Researcher: A phenylalanine sits on a strand of our target, the molybdopterin synthase sulfur carrier subunit from Chloroflexota, facing a nanobody. Both chains are numbered sequentially.

Target: MNTQSNESKPANNRLDNYDSVTIELFGTARLLAGKNKISITYDNPTHLWELLRKLADIEPKLVGIVISNDRNSLTKSFILNLNGDRFVTDMNEVVVSGDNVLIFSSQSGG

Starting nanobody: QVQLVESGGGLVQVGGSLRLSCVVSGSVSNMFLMGWYRQAPGKRREMVADILGDGITDYAGSVKGRFTISRDNAKKTSYLQMNNVKPEDTGVYYCRLLSGRDYWGQGTQVTVSS

Predicted structure:
Amino acid sequence: MNTQSNESKPANNRLDNYDSVTIELFGTARLLAGKNKISITYDNPTHLWELLRKLADIEPKLVGIVISNDRNSLTKSFILNLNGDRFVTDMNEVVVSGDNVLIFSSQSGG
Amino acid sequence: QVQLVESGGGLVQVGGSLRLSCVVSGSVSNMFLMGWYRQAPGKRREMVADILGDGITDYAGSVKGRFTISRDNAKKTSYLQMNNVKPEDTGVYYCRLLSGRDYWGQGTQVTVSS
Repeated sequence: MNTQSNESKPANNRLDNYDSVTIELFGTARLLAGKNKISITYDNPTHLWELLRKLADIEPKLVGIVISNDRNSLTKSFILNLNGDRFVTDMNEVVVSGDNVLIFSSQSGG
Repeated sequence: QVQLVESGGGLVQVGGSLRLSCVVSGSVSNMFLMGWYRQAPGKRREMVADILGDGITDYAGSVKGRFTISRDNAKKTSYLQMNNVKPEDTGVYYCRLLSGRDYWGQGTQVTVSS
């Protein structure tokens, strides 16, 4: 994996004291939420399931379609990728500041 | 070391066409997602189009049917074909690469004149 440090997010491409994880939504998830990016801040490292619960609080329209009704996982129609690096099914994975969590429909089509 | 270089921006008349290109240089092991974003003055940066390594695409509703994203993995290049441009398409267009980390180009100005 190439881990180049040349990260420049628009608007605020500095990561000074930036304790957050970005959730990026694609396809149906993006349409339901009405936005493609959600930044979630937290005090401590968090697990993916915790992140999904925070996402559900921010965007309740996703529950039952994208996020499972118990809020601990995605529904079967959606998949999750960390950082464009790997797909993840274990919601106990720890995410850290600066991570990108990408959520796709398993039936993504342009 | 990884650099994204946009080209093809400039002035275009309403209803015209423009093709943007983005070339990735440097060592990259996995070009998972390439994309184009744009930012108009006073507005938030917004997604325009994304394309995955397998060719799956996603478009903002405001450009669907008018813009086409494509990529040439051998040339490490993404393209944004902009057709039937509107004044609302004016802005700085940024190339994006997600490959373990997020990489962004410096942007290229597109100005749609009426």

Modeller: That is the target's F26. Every structure and binding change here comes from a prediction model, not from measurement. Each candidate is compared with the template, the best design so far.

Researcher: Is predicted binding stronger or weaker with Y59M/R96L?

Modeller: Weaker, with no reliable pose. In the template, binder Y59's backbone hydrogen-bonds to target R30, and R96 in CDR3 forms a salt bridge with target E24. Leucine cannot pair with that charge, a plausible cause, though both mutations arrive together.

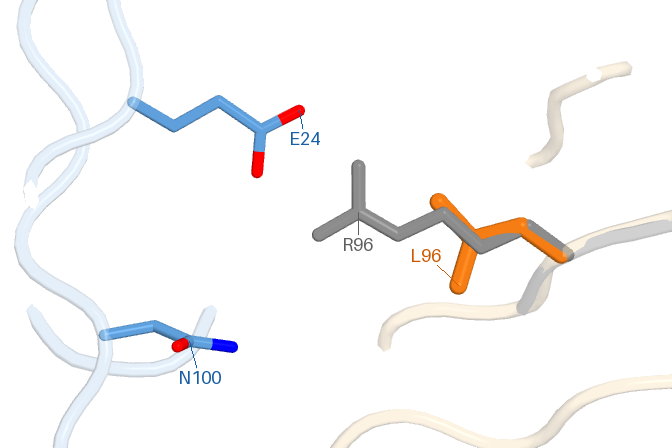
R96L overlaid on the template's pose near target E24 and N100, with the old side chain gray, the new one orange and target residues blue. Only one of the repeated predictions is pictured each time, with dashes for its possible hydrogen bonds; the text follows the consensus of the predictions, so the two can differ.

Researcher: What is the predicted effect of R96D/G100S?

Modeller: Negative, and the pose is again uncertain. Aspartate would put a like charge opposite target E24. Serine may also disturb the backbone hydrogen bond from binder G100 to target N83.

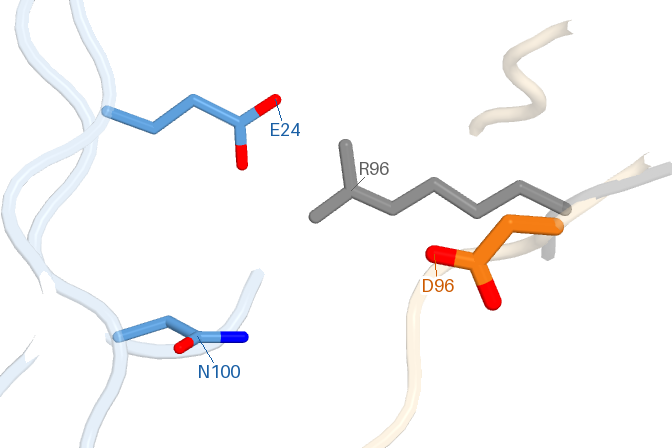
R96D overlaid on the template's pose near target E24 and N100.

Researcher: I need something at least as good as the template. Is L52F/D54N expected to clear that bar?

Modeller: Yes, it surpasses it and becomes the template. In CDR2, L52 rests against target F104, whereas F52 meets F26, an aromatic pairing. D54 has no steady partner, but N54 hydrogen-bonds to target S108's backbone. The pose shifts, and binder F32 reaches target L102. Either mutation could be responsible.

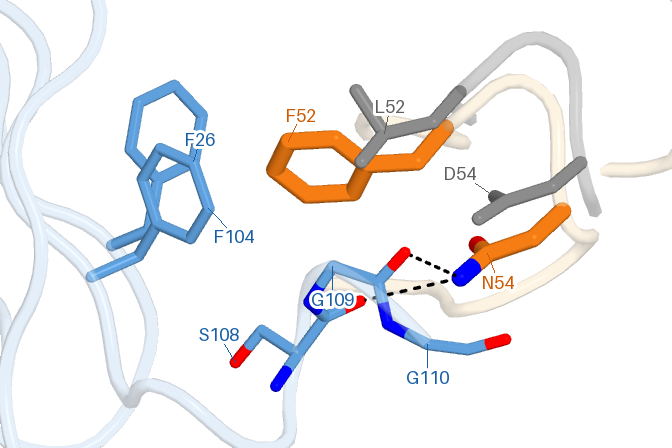
L52F/D54N with target F26, F104 and S108.

Researcher: Would D58Y/G100R be expected to raise or lower binding?

Modeller: Lower it sharply, leaving no dependable pose. Binder D58 in CDR2 hydrogen-bonds to target G27's backbone and forms a salt bridge with R30, which tyrosine cannot do. Arginine also adds bulk where CDR3 meets target N83.

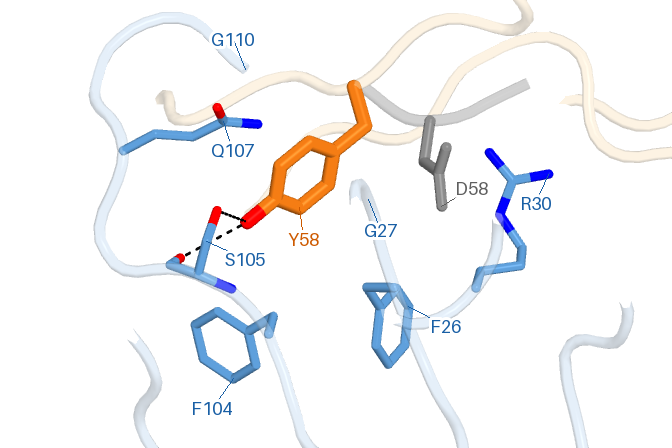
D58Y with target F26, G27 and R30.

Researcher: Does Y59Q leave modelled binding better or worse?

Modeller: Neither; it looks about equal, and the template stays. Q59 keeps the backbone hydrogen bond to target R30, so the ring appears dispensable.

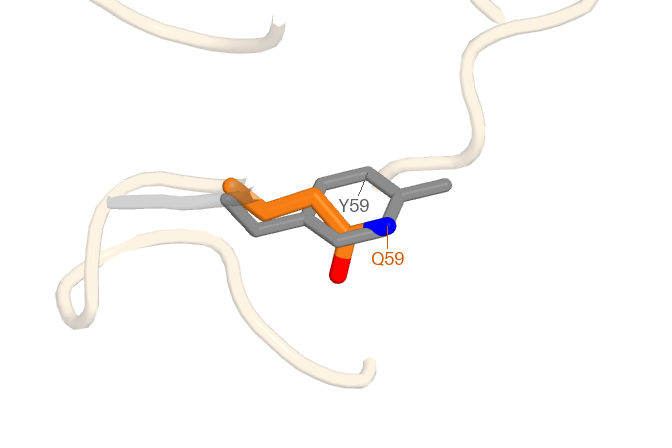
Y59Q, with no target residue close enough to draw.

Researcher: Does Y59F/R96L raise, lower or preserve predicted binding?

Modeller: It lowers it greatly, and the complex cannot be placed with confidence. Since binder position 59 tolerates glutamine, suspicion falls on losing R96's salt bridge to target E24, even though leucine also removes a like-charge approach to target K37.

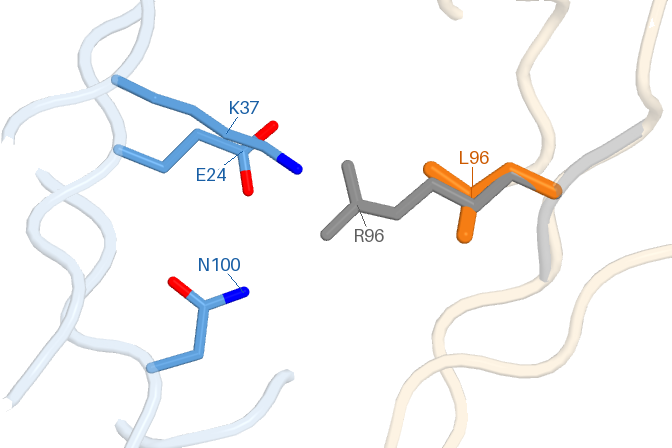
R96L overlaid on the template's pose near target E24, K37 and N100.

Researcher: Stronger or weaker binding for S99Y, by prediction?

Modeller: Weaker. Binder S99 in CDR3 only grazes target N83, and tyrosine finds no lasting partner. Binder N30 also loses its hydrogen bond to target G84's backbone, so the ring may unsettle the neighbouring loop.

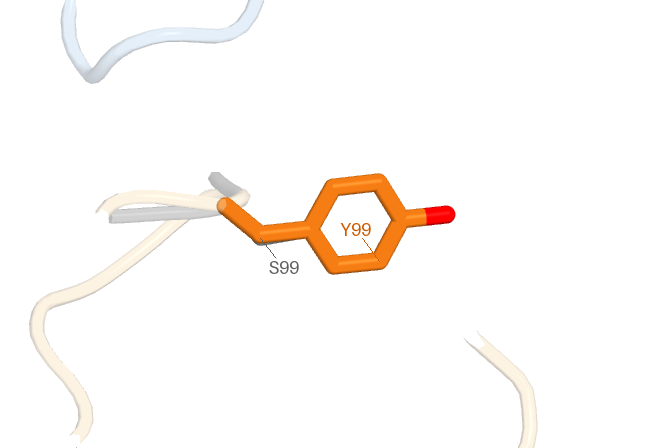
S99Y, with no target residue close enough to draw.

Researcher: What effect is D50V computed to have?

Modeller: Positive, and it joins the template. Binder D50 in CDR2 lies against target F26 with its charge close to E24. Valine keeps the ring contact without that repulsion, which probably explains the gain. Framework M47 now reaches target F26 and N36, while binder Y37 loses a hydrogen bond to N36 and R96 no longer sits near target K37.

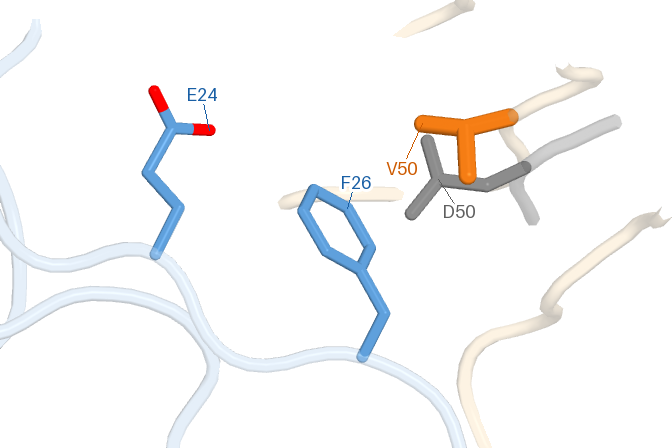
D50V with target E24 and F26.

Researcher: Is L98F predicted to match the template at least?

Modeller: No, it falls short. Binder L98 in CDR3 nestles against target N83, G84 and L102. Phenylalanine adds target N100, but the pose shifts: binder I56 gains contacts, M47 leaves target F26 and N36, and R96 nears K37 again. The ring seems too bulky for the existing fit.

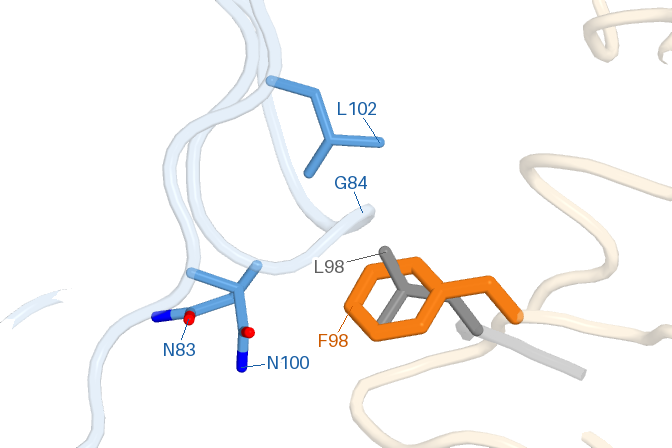
L98F with target N83, G84, N100 and L102.

Researcher: Should we expect L33A to raise or lower binding?

Modeller: Lower it, most likely. Binder L33 in CDR1 leans on target F26, and alanine appears too short to reach. A new backbone hydrogen bond between binder G100 and target G84 does not compensate.

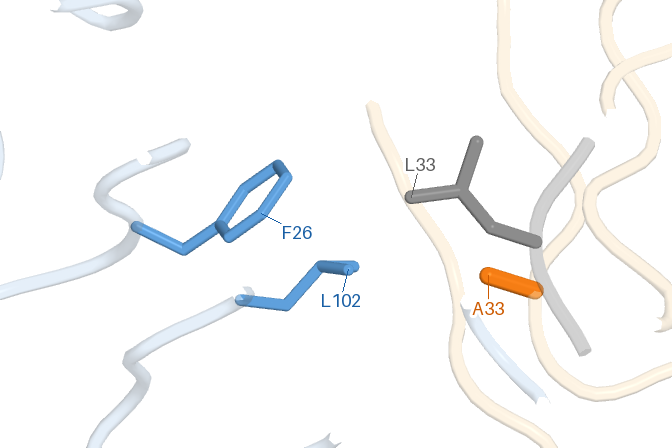
L33A with target F26 and L102.

Researcher: Tell me whether V50L/I56T is modelled as better or worse.

Modeller: Far worse. Binder L50 still touches target F26, but T56 loses isoleucine's contact with S108. The pose moves, pulling binder M47 off F26 and N36, and F32 off G84, despite new contacts from N54. Crowding at 50 or lost packing at 56 could each contribute.

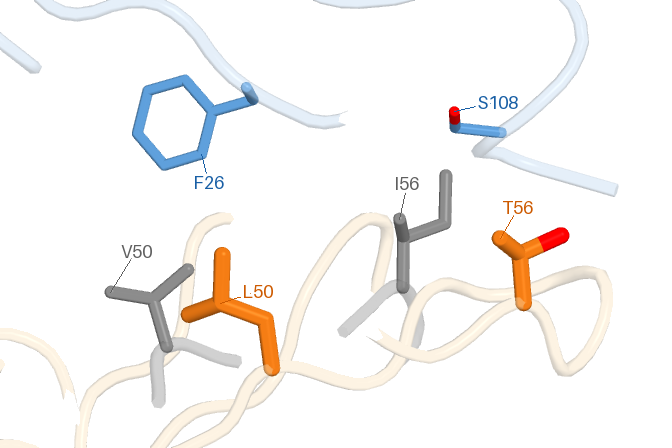
V50L/I56T with target F26 and S108.

Researcher: Is S99G expected to raise, lower or preserve binding?

Modeller: Raise it, so it is carried forward. Serine and glycine both just brush target N83 and G84, so the contacts don't explain this. Glycine may let CDR3 bend more comfortably.

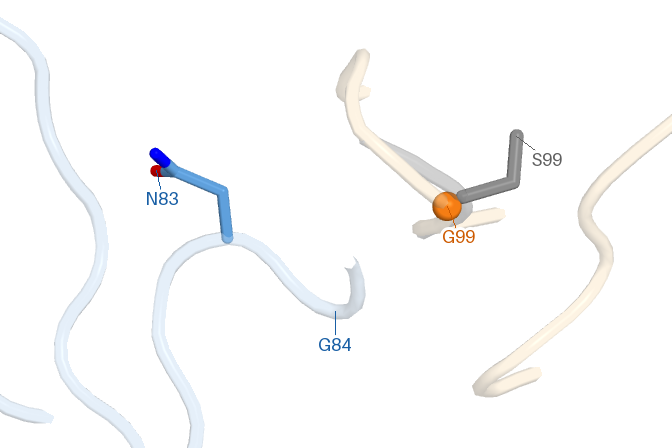
S99G with target N83 and G84.

Researcher: Which word fits predicted binding with D102S, stronger or weaker?

Modeller: Neither; about equal, so the template keeps aspartate. Binder D102 in CDR3 hardly meets target N100, and serine has no steady contact, suggesting a peripheral position.

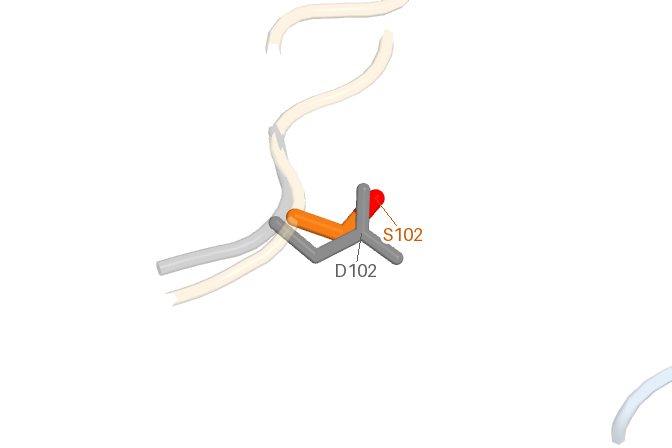
D102S, with the template overlaid on the candidate's pose and no target residue close enough to draw.

Researcher: And the modelled effect of F32L?

Modeller: Negative. Binder F32 in CDR1 spans target N81, G84, F87 and F104. Leucine keeps all but F104, so the ring's reach probably matters. Contacts gained by binder I56 and G100 don't make up for it.

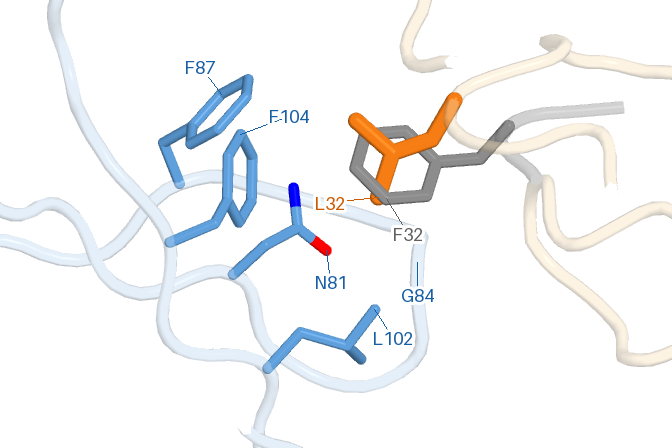
F32L with target N81, G84, F87 and F104.

Researcher: Does G100R reach the template's level in the predictions?

Modeller: No, it falls far short. The backbone hydrogen bond to target N83 disappears, arginine finds no stable partner, and binder L98 also leaves N83. The loop likely needs glycine's small size or flexibility here. This mutation alone could account for the D58Y/G100R result.

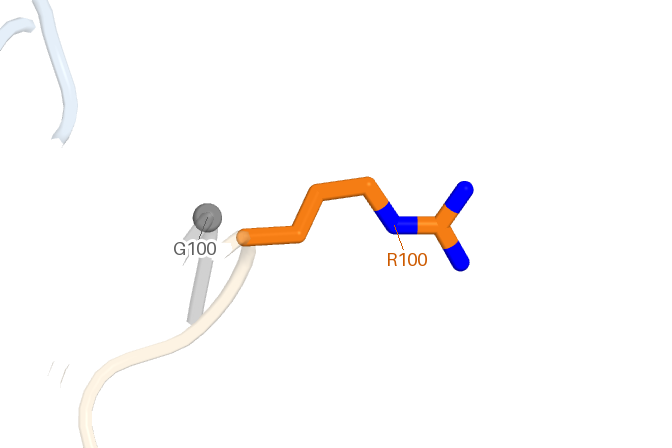
G100R, with the template overlaid on the candidate's pose and no target residue close enough to draw.

Researcher: Would L98W/G99R likely raise or lower binding?

Modeller: Lower it greatly, the model says. Tryptophan adds target N100 to leucine's contacts, and R99 forms a salt bridge with target D85. Yet the pose shifts, binder M47 loses target R30 and N36, and R96 approaches K37. This resembles L98F, suggesting excess bulk, though losing glycine may also count.

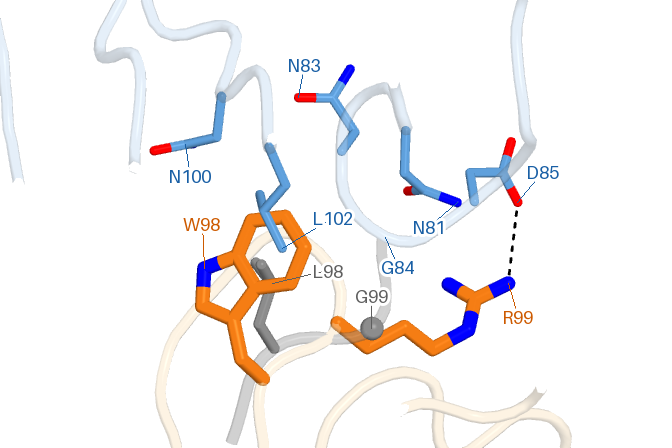
L98W/G99R with target N83, G84, D85, N100 and L102.

Researcher: Does V50D/L98I leave predicted binding better or worse?

Modeller: Much worse. Aspartate still touches target F26 but reverses an earlier gain. Isoleucine keeps L102 while losing N83 and G84, perhaps because it branches nearer the backbone. Binder M47 and D58 lose contact with F26, and M47 with N36, although Y37 gains a hydrogen bond to E24. The blame cannot be divided.

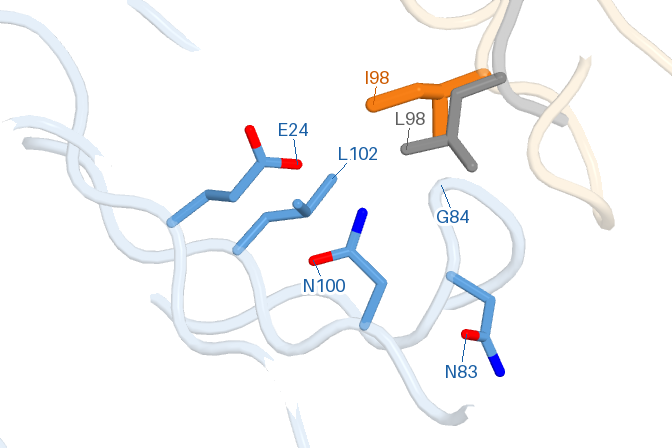
L98I with target E24, N83, G84 and L102.

Researcher: Which design comes out best overall?

Modeller: The one carrying D50V/L52F/D54N/S99G. It is predicted to bind far better than the start, with a confidently modelled interface.

Final nanobody: QVQLVESGGGLVQVGGSLRLSCVVSGSVSNMFLMGWYRQAPGKRREMVAVIFGNGITDYAGSVKGRFTISRDNAKKTSYLQMNNVKPEDTGVYYCRLLGGRDYWGQGTQVTVSS

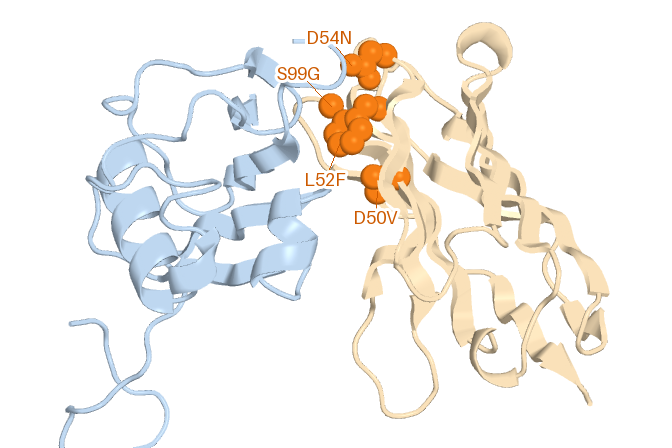
The final complex, target pale blue and binder pale orange, with side chains that differ from the start as orange spheres.

Researcher: So what does this target want from a binder?

Modeller: The predictions favor a hydrophobic collar around target F26, formed by binder L33, M47, F52 and an uncharged valine at 50. They favor opposite charges at its edges, binder R96 against target E24 and D58 against R30, though neither is mutated alone. An aromatic at binder 32 spans target F87 and F104, while I56 rests on S108.

Along target N83 and G84, they favor leucine at binder 98 and glycines at 99 and 100, with binder N30 and G100 hydrogen-bonding to the target's backbone. Binder 59 and 102 look more forgiving. They disfavor negative charge near target E24, smaller side chains at binder 32 or 33, and added bulk at 98 to 100, even when it makes new contacts.